A glutamate on a helix near the end of the target chain sits among arginine and phenylalanine side chains from a nanobody's binding loops. The target is the PaRep2b protein from Thermoproteaceae, and the site extends from that helix across neighboring strands to a glycine-rich turn. All structures and binding outcomes here are computed, and none has been tested by experiment.

Target sequence: MGGREHVVKVIDGSAEFDVGRGGKILLRIKITAEVDGVRSEYEITFGRYGRINAALGFAYASANAPGGREADAKRFSALVKSLTGEEPRVYRINNSRIMMECGRKHLDGFKRYAELADTIAKWLEETGR

Starting nanobody: QVQLVESGGGLVQAGGSLRLSCAASGRTSSLALMAWFRRAPGKEREFVAAIFVRFGKTYYTDSVKGRFTISRDHAKNTVSLQMNSLRPEDTAVYYCAALDRGSPNDLDGYSWGQGTRVTVSA

The two are predicted to dock like this:
Amino acid sequence: MGGREHVVKVIDGSAEFDVGRGGKILLRIKITAEVDGVRSEYEITFGRYGRINAALGFAYASANAPGGREADAKRFSALVKSLTGEEPRVYRINNSRIMMECGRKHLDGFKRYAELADTIAKWLEETGR
Amino acid sequence: QVQLVESGGGLVQAGGSLRLSCAASGRTSSLALMAWFRRAPGKEREFVAAIFVRFGKTYYTDSVKGRFTISRDHAKNTVSLQMNSLRPEDTAVYYCAALDRGSPNDLDGYSWGQGTRVTVSA
Repeated sequence: MGGREHVVKVIDGSAEFDVGRGGKILLRIKITAEVDGVRSEYEITFGRYGRINAALGFAYASANAPGGREADAKRFSALVKSLTGEEPRVYRINNSRIMMECGRKHLDGFKRYAELADTIAKWLEETGR
Repeated sequence: QVQLVESGGGLVQAGGSLRLSCAASGRTSSLALMAWFRRAPGKEREFVAAIFVRFGKTYYTDSVKGRFTISRDHAKNTVSLQMNSLRPEDTAVYYCAALDRGSPNDLDGYSWGQGTRVTVSA
């Protein structure tokens, strides 16, 4: 079924390491994009989690975005699918937060982009196998 | 594993400076990150500063940015923390810490030194 199409135009992207309060080595990916006519900066933060040291990335929808959290989450999901071929998982937490989760497949998809590739590769090497 | 030995702690007046040093020995070839953490009385350890071993990038917790500088001497396998403009709230035991590539990226994944005490008097 051909559902709704989204128009995604990527304007810019960057990736940086950070270190969280608990010493976790983080990878912050920022993508400026226009999705369905709405220009925004989207940030997803990857870390290593759990016994298997899984690469997981998290983002939170903004209540202040056009259309509120639900619309922002849909635009983020369209952006991620456009860039990586896979949608993120979406979790609704209580009545007030929407979290989007990406995994290794999404990170590998982001790595194909020149602006992100070197930093993602370094992060994968420094934090895991 | 890696062994970490801190030095340079002491008593200093507010506004003063101290330089901490940490010597690393043993298995150092697989280190990703060397860091300083601190623990004030009655509190949990908190991240202070880190340096990535291979590419030298540094990171700081917000409360120390502009006052503390982490640096590494490759030749001597040491990391240092220059602490300027010290405040009473910087009083803590400071721990050198190191993280191997592939280790859990949380407090349990770090190797720890024994700590060096820093006291900042008003």

Numbering runs sequentially along each chain, with no antibody scheme, which makes that glutamate target E126. Every replacement is in the binder. Each variant is made from and compared with the working design, the best so far, initially the starting nanobody.

Binder Y59 lies against target F17, D18 and V19 and hydrogen-bonds to the F17 backbone, while binder R101 forms a salt bridge with target E126. What do Y59F and R101N do together?

Prediction: The variant comes out far behind, with no reliable placement on the target. It gives up both a hydroxyl and a positive charge, and the charge may matter beside the acidic helix.

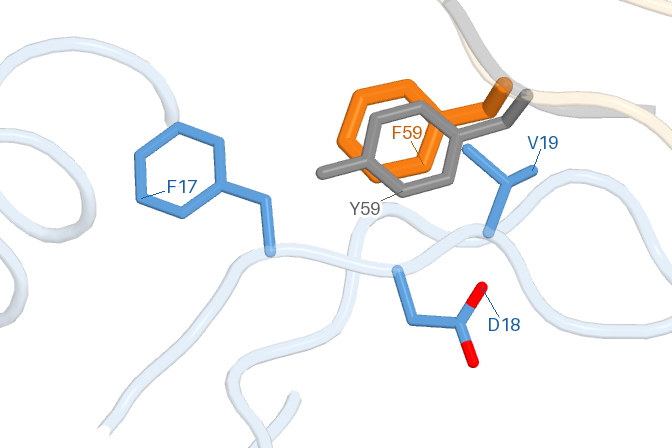
Y59F is shown with the old side chain in gray, the new one in orange and target F17, D18 and V19 in blue. Throughout, dashed lines are the polar contacts of just the one model drawn; the text follows the consensus of the predictions, so the two can differ.

In CDR3, P104 grazes target N53, while N105 contacts target K24, R48 and T127 and hydrogen-bonds through its backbone to K24. How does P104E with N105T fare?

Prediction: It falls far behind, and its binding geometry is uncertain. Branched threonine may be a poor substitute for the amide, though the added glutamate could also contribute.

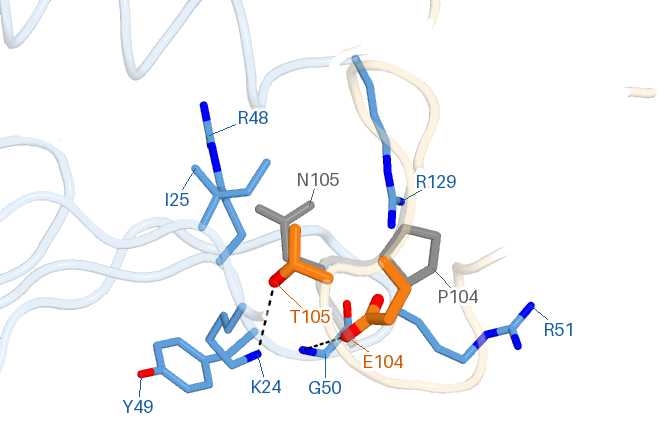
N105T and P104E appear near target K24, I25, R48 and R51.

R54 in CDR2 forms salt bridges with target E125 and E126. What if R54S accompanies N105L, at the position beside target R48 and T127?

Prediction: The working design stays far ahead, and the variant finds no dependable pose. Serine cannot form salt bridges and leucine has no polar side-chain group, so either could be responsible.

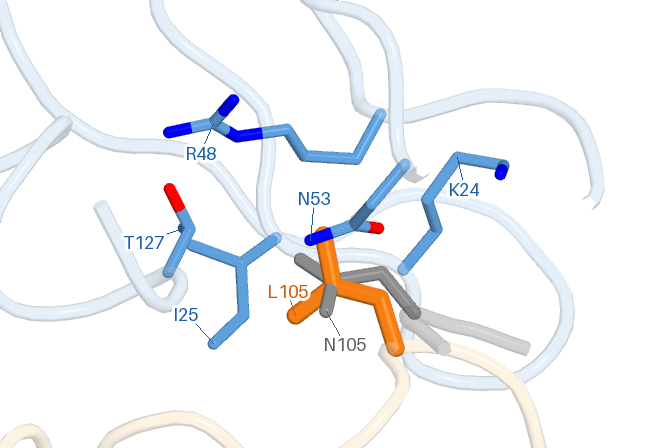
N105L is drawn with target K24, I25, R48, N53 and T127.

Binder Y110 rests on target G23 in the turn and hydrogen-bonds to its backbone. What follows from Y110T plus P104L, at the light contact with target N53?

Prediction: This pair lands far behind, without a clear pose. Threonine keeps a hydroxyl but is probably too short to reach the turn as tyrosine does.

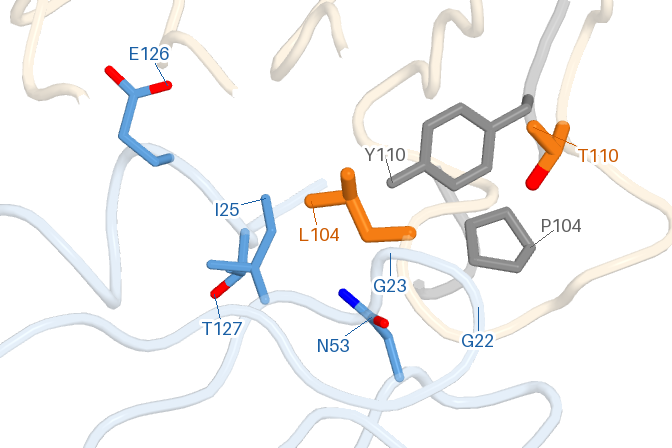
P104L and Y110T are shown with target residues including G22, G23 and N53.

A32 in CDR1 only brushes target E126. How does A32S do alongside Y110H, which changes the ring facing target G23?

Prediction: The variant comes out behind, and its contacts cannot be assigned reliably. Histidine's smaller ring may not reproduce tyrosine's reach, although its effect is not separated from that of A32S.

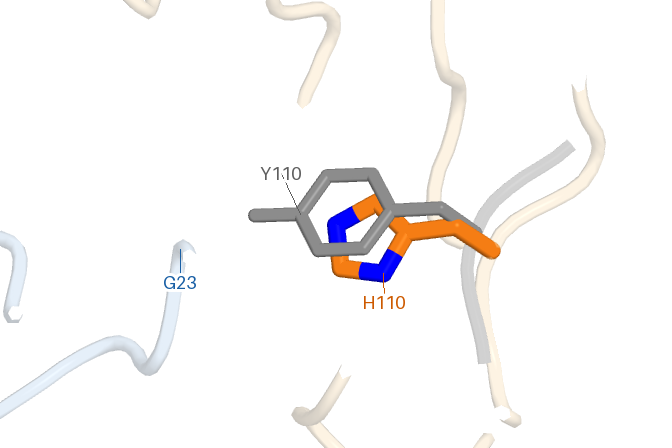
Y110H is shown beside target G23.

Binder L33 touches target I25 on a strand. What happens with L33Y and R101Y, which replaces a salt-bridge partner of target E126?

Prediction: The result is far behind, with the pose unresolved. A ring at 33 may crowd the strand, and tyrosine at 101 offers the helix no positive charge.

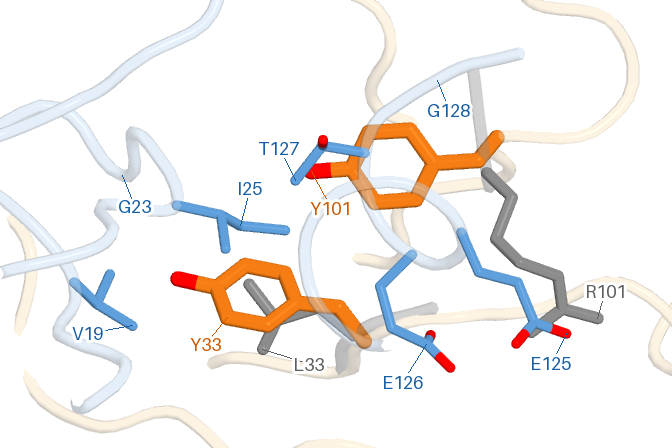
R101Y and L33Y are overlaid on the earlier design's pose, near target V19, I25 and E126.

Binder F52 covers the hydrophobic patch of target F17, V19 and I25, and binder L99 also meets I25. What is the effect of F52N with L99P?

Prediction: They put the variant far behind, and no trustworthy complex emerges. Polar asparagine probably suits this patch poorly, while proline may distort the base of CDR3.

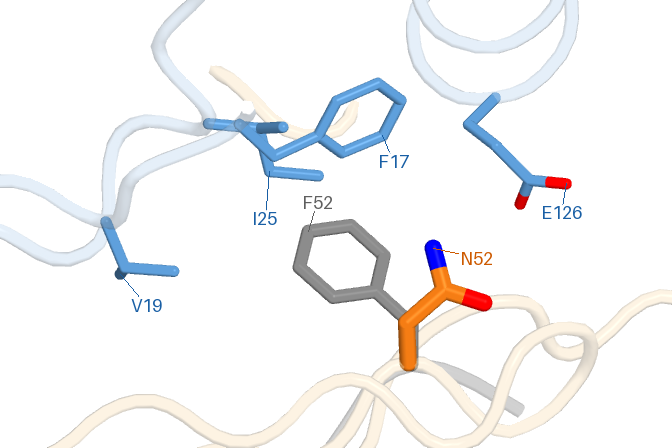
F52N is superimposed on the earlier design's pose, with target F17, V19, I25 and E126.

Binder D106 makes only glancing contact with target G22, whereas binder R54 pairs with target E125 and E126. Where do R54W and D106L leave the design?

Prediction: Far behind, and with no settled orientation. Lost charge pairing is a plausible cause, though leucine might also disturb the loop.

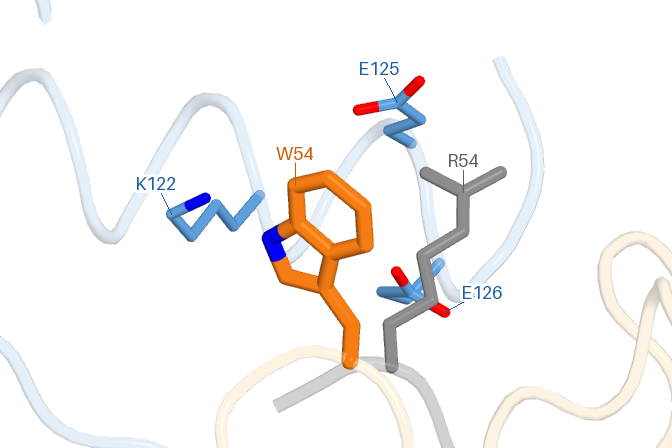
R54W appears with target K122, E125 and E126.

What about R54L with Y110I, replacing the side chains that meet the target's helical glutamates and its G23 backbone?

Prediction: This variant trails by a wide margin and cannot be placed with confidence. Neither aliphatic side chain can supply the original polar interaction, which may loosen both ends of the site.

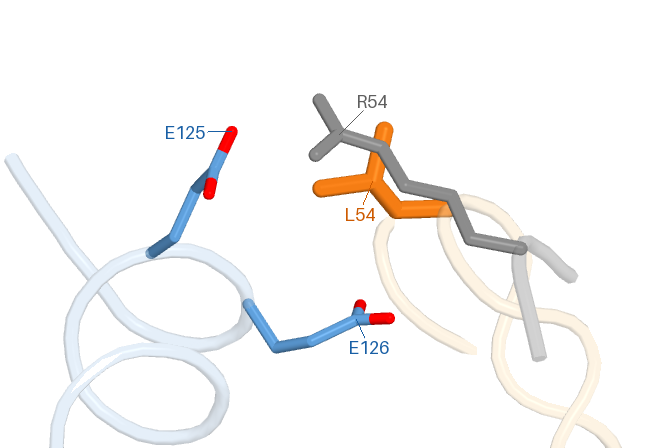
R54L is drawn beside target E125 and E126.

Binder F55 sits against target F17 and E126, and binder P104 skims target N53. How do F55Y and P104R compare?

Prediction: The variant comes out ahead and becomes the working design. Y55 lies against target K122 and E126 and hydrogen-bonds to E126, while R104 only grazes target G50, R51 and N53. The binder also gains a hydrogen bond from the S103 backbone to target N53, and contact between N105 and target I25. The new hydroxyl plausibly suits the charged helix, but neither replacement is tested alone.

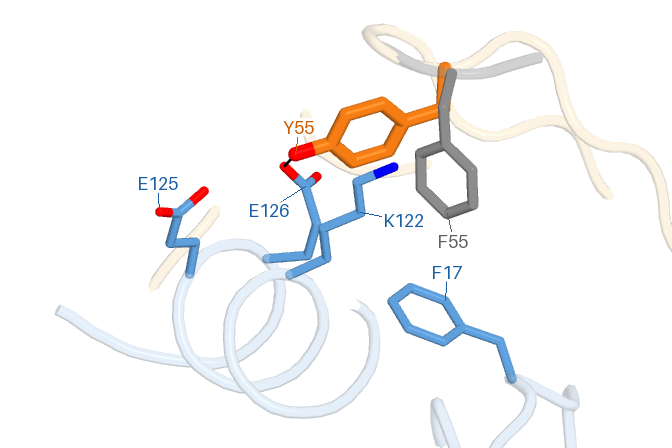
F55Y is shown among target F17, K122, E125 and E126.

Binder R101 now touches target E126 without a salt bridge, and binder G102 lightly meets target N53 and T127 through R129. What do R101H and G102E bring?

Prediction: The variant drops far behind, its pose in doubt. Exchanging arginine for a mostly neutral ring while adding a negative charge may be unfavorable so near the target's glutamates.

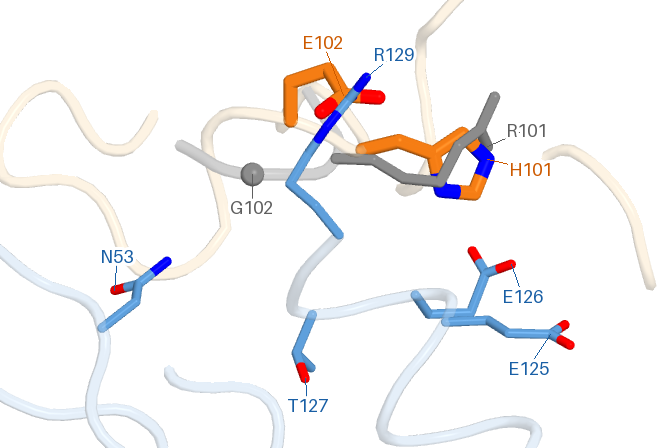
G102E and R101H are laid over the earlier design's pose, near target N53, E126 and R129.

Suppose R101Y is combined with Y110Q, altering the contacts with target E126 and G23, respectively. What results?

Prediction: It finishes far behind, with no reliable contacts to inspect. Arginine's charge and tyrosine's rigid reach may both be missed.

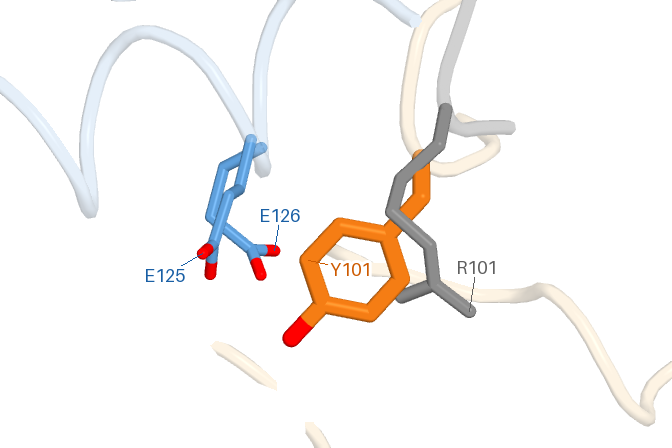
R101Y is placed on the earlier design's pose beside target E125 and E126.

Binder Y55 meets target K122 and E126, and binder L107 rests against target G22. How does the design respond to Y55N and L107N?

Prediction: It comes out far behind and lacks a well-defined pose. Small polar asparagines probably cover less of the helix and turn than the ring and leucine do.

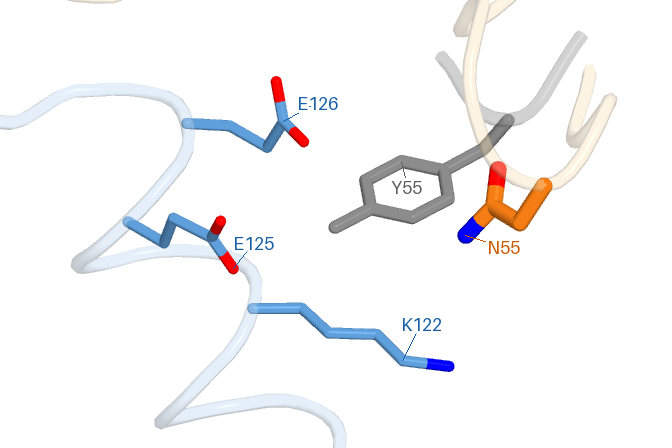
Y55N appears alongside target K122, E125 and E126.

Binder R54 still bridges to target E125 and E126, while binder R104 skirts target G50, R51 and N53. What is expected of R54H with R104K?

Prediction: The pair ranks far behind, with uncertain placement. Lysine preserves a charge at a marginal contact, so losing the salt bridges at 54 seems the likelier cause.

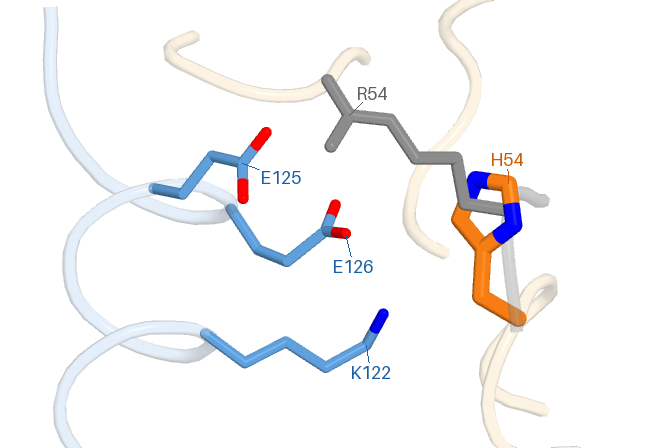
R54H is shown with target K122, E125 and E126.

In the working design, F52 contacts target F17 and I25, and D106 just reaches target G22. What happens with F52L and D106G?

Prediction: This variant moves far ahead, and both replacements carry forward. L52 keeps the contact with target F17, and G106 brushes target G22, G23 and K24. Binder L33 now reaches target V19, binder R101 regains its salt bridge with target E126, and binder G102 forms a backbone-to-backbone hydrogen bond with that glutamate. The binder loses the F37 contact with target G23 and the S103 bond to target N53. A smaller hydrophobic residue and a more flexible loop may together let CDR3 settle against the helix.

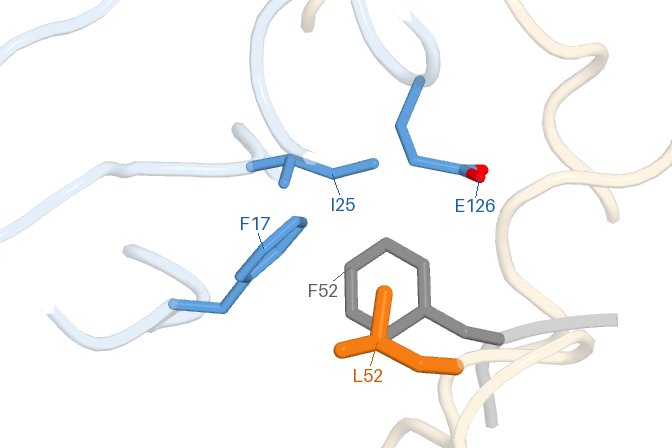
F52L is drawn with target F17, I25 and E126.

Binder Y59 still hydrogen-bonds to the target F17 backbone. Binder N105 touches target K24 and R48, bonding through its own backbone to K24 and also to the backbone of target I25. How do Y59F and N105Q fare?

Prediction: They come out ahead, giving a new working design. F59 retains contact with target F17, D18 and V19, so the hydroxyl is dispensable here. Q105 keeps the bond to target I25, lies against target R48 and T127, and bonds through its backbone to target N53. The longer amide may fit this polar area better. The result also points toward R101N in the first variant's setback, although the backgrounds differ.

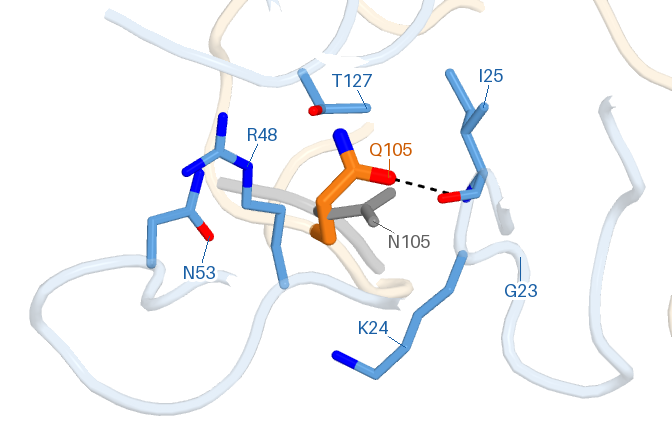
N105Q appears among target K24, I25, R48, N53 and T127.

Binder F59 spans target F17 to V19, and binder G102 shares a backbone hydrogen bond with target E126. What do F59I and G102E do?

Prediction: The variant falls behind. I59 touches target F17 and D18 but not V19, and E102 loses the backbone bond, only grazing target R129. Binder L33 and F47 lose contact with target V19 and R21, respectively. New hydrogen bonds, from binder Y55 to target E125 and between the backbones of binder L107 and target G22, apparently do not compensate. Thinner strand coverage and the loss of glycine could each contribute.

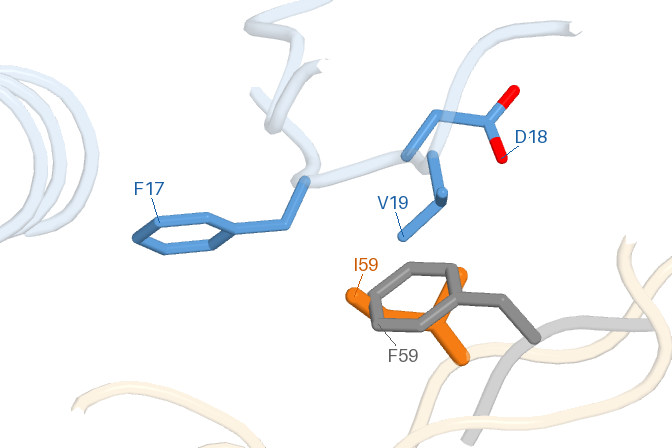
F59I is shown against target F17, D18 and V19.

The best design overall carries F52L, F55Y, Y59F, P104R, N105Q and D106G. It comes out far ahead of the start in the prediction, with a confidently modeled interface.

Final nanobody: QVQLVESGGGLVQAGGSLRLSCAASGRTSSLALMAWFRRAPGKEREFVAAILVRYGKTFYTDSVKGRFTISRDHAKNTVSLQMNSLRPEDTAVYYCAALDRGSRQGLDGYSWGQGTRVTVSA

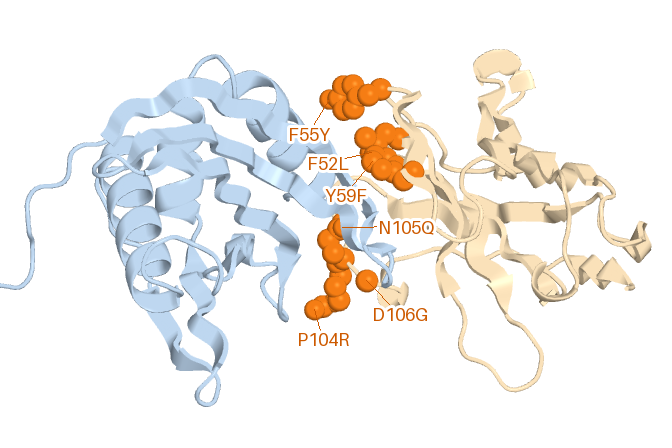
The whole final complex shows the target in pale blue and the binder in pale orange, with side chains that differ from the start as orange spheres.

Against this target, the predictions favor arginines at binder positions 54 and 101 to pair with the acidic helix, and tyrosine at 55 to lie against target K122 and E126. Over the strand patch of target F17, V19 and I25, they favor hydrophobic binder residues: leucines at 33, 52 and 99, and phenylalanines at 47 and 59. Exposed target backbone is met by an amide at binder 105, glutamine in the best design, and by tyrosine at 110. Glycines at 102 and 106 appear to suit CDR3, while arginine at 104 makes little direct contact.

The predictions disfavor variants that remove the charge at 54 or 101, put asparagine at 52 or 55, introduce glutamate at 102, abandon the amide at 105 or replace binder Y110. Because the replacements all come in pairs, each of these single-position preferences remains an inference.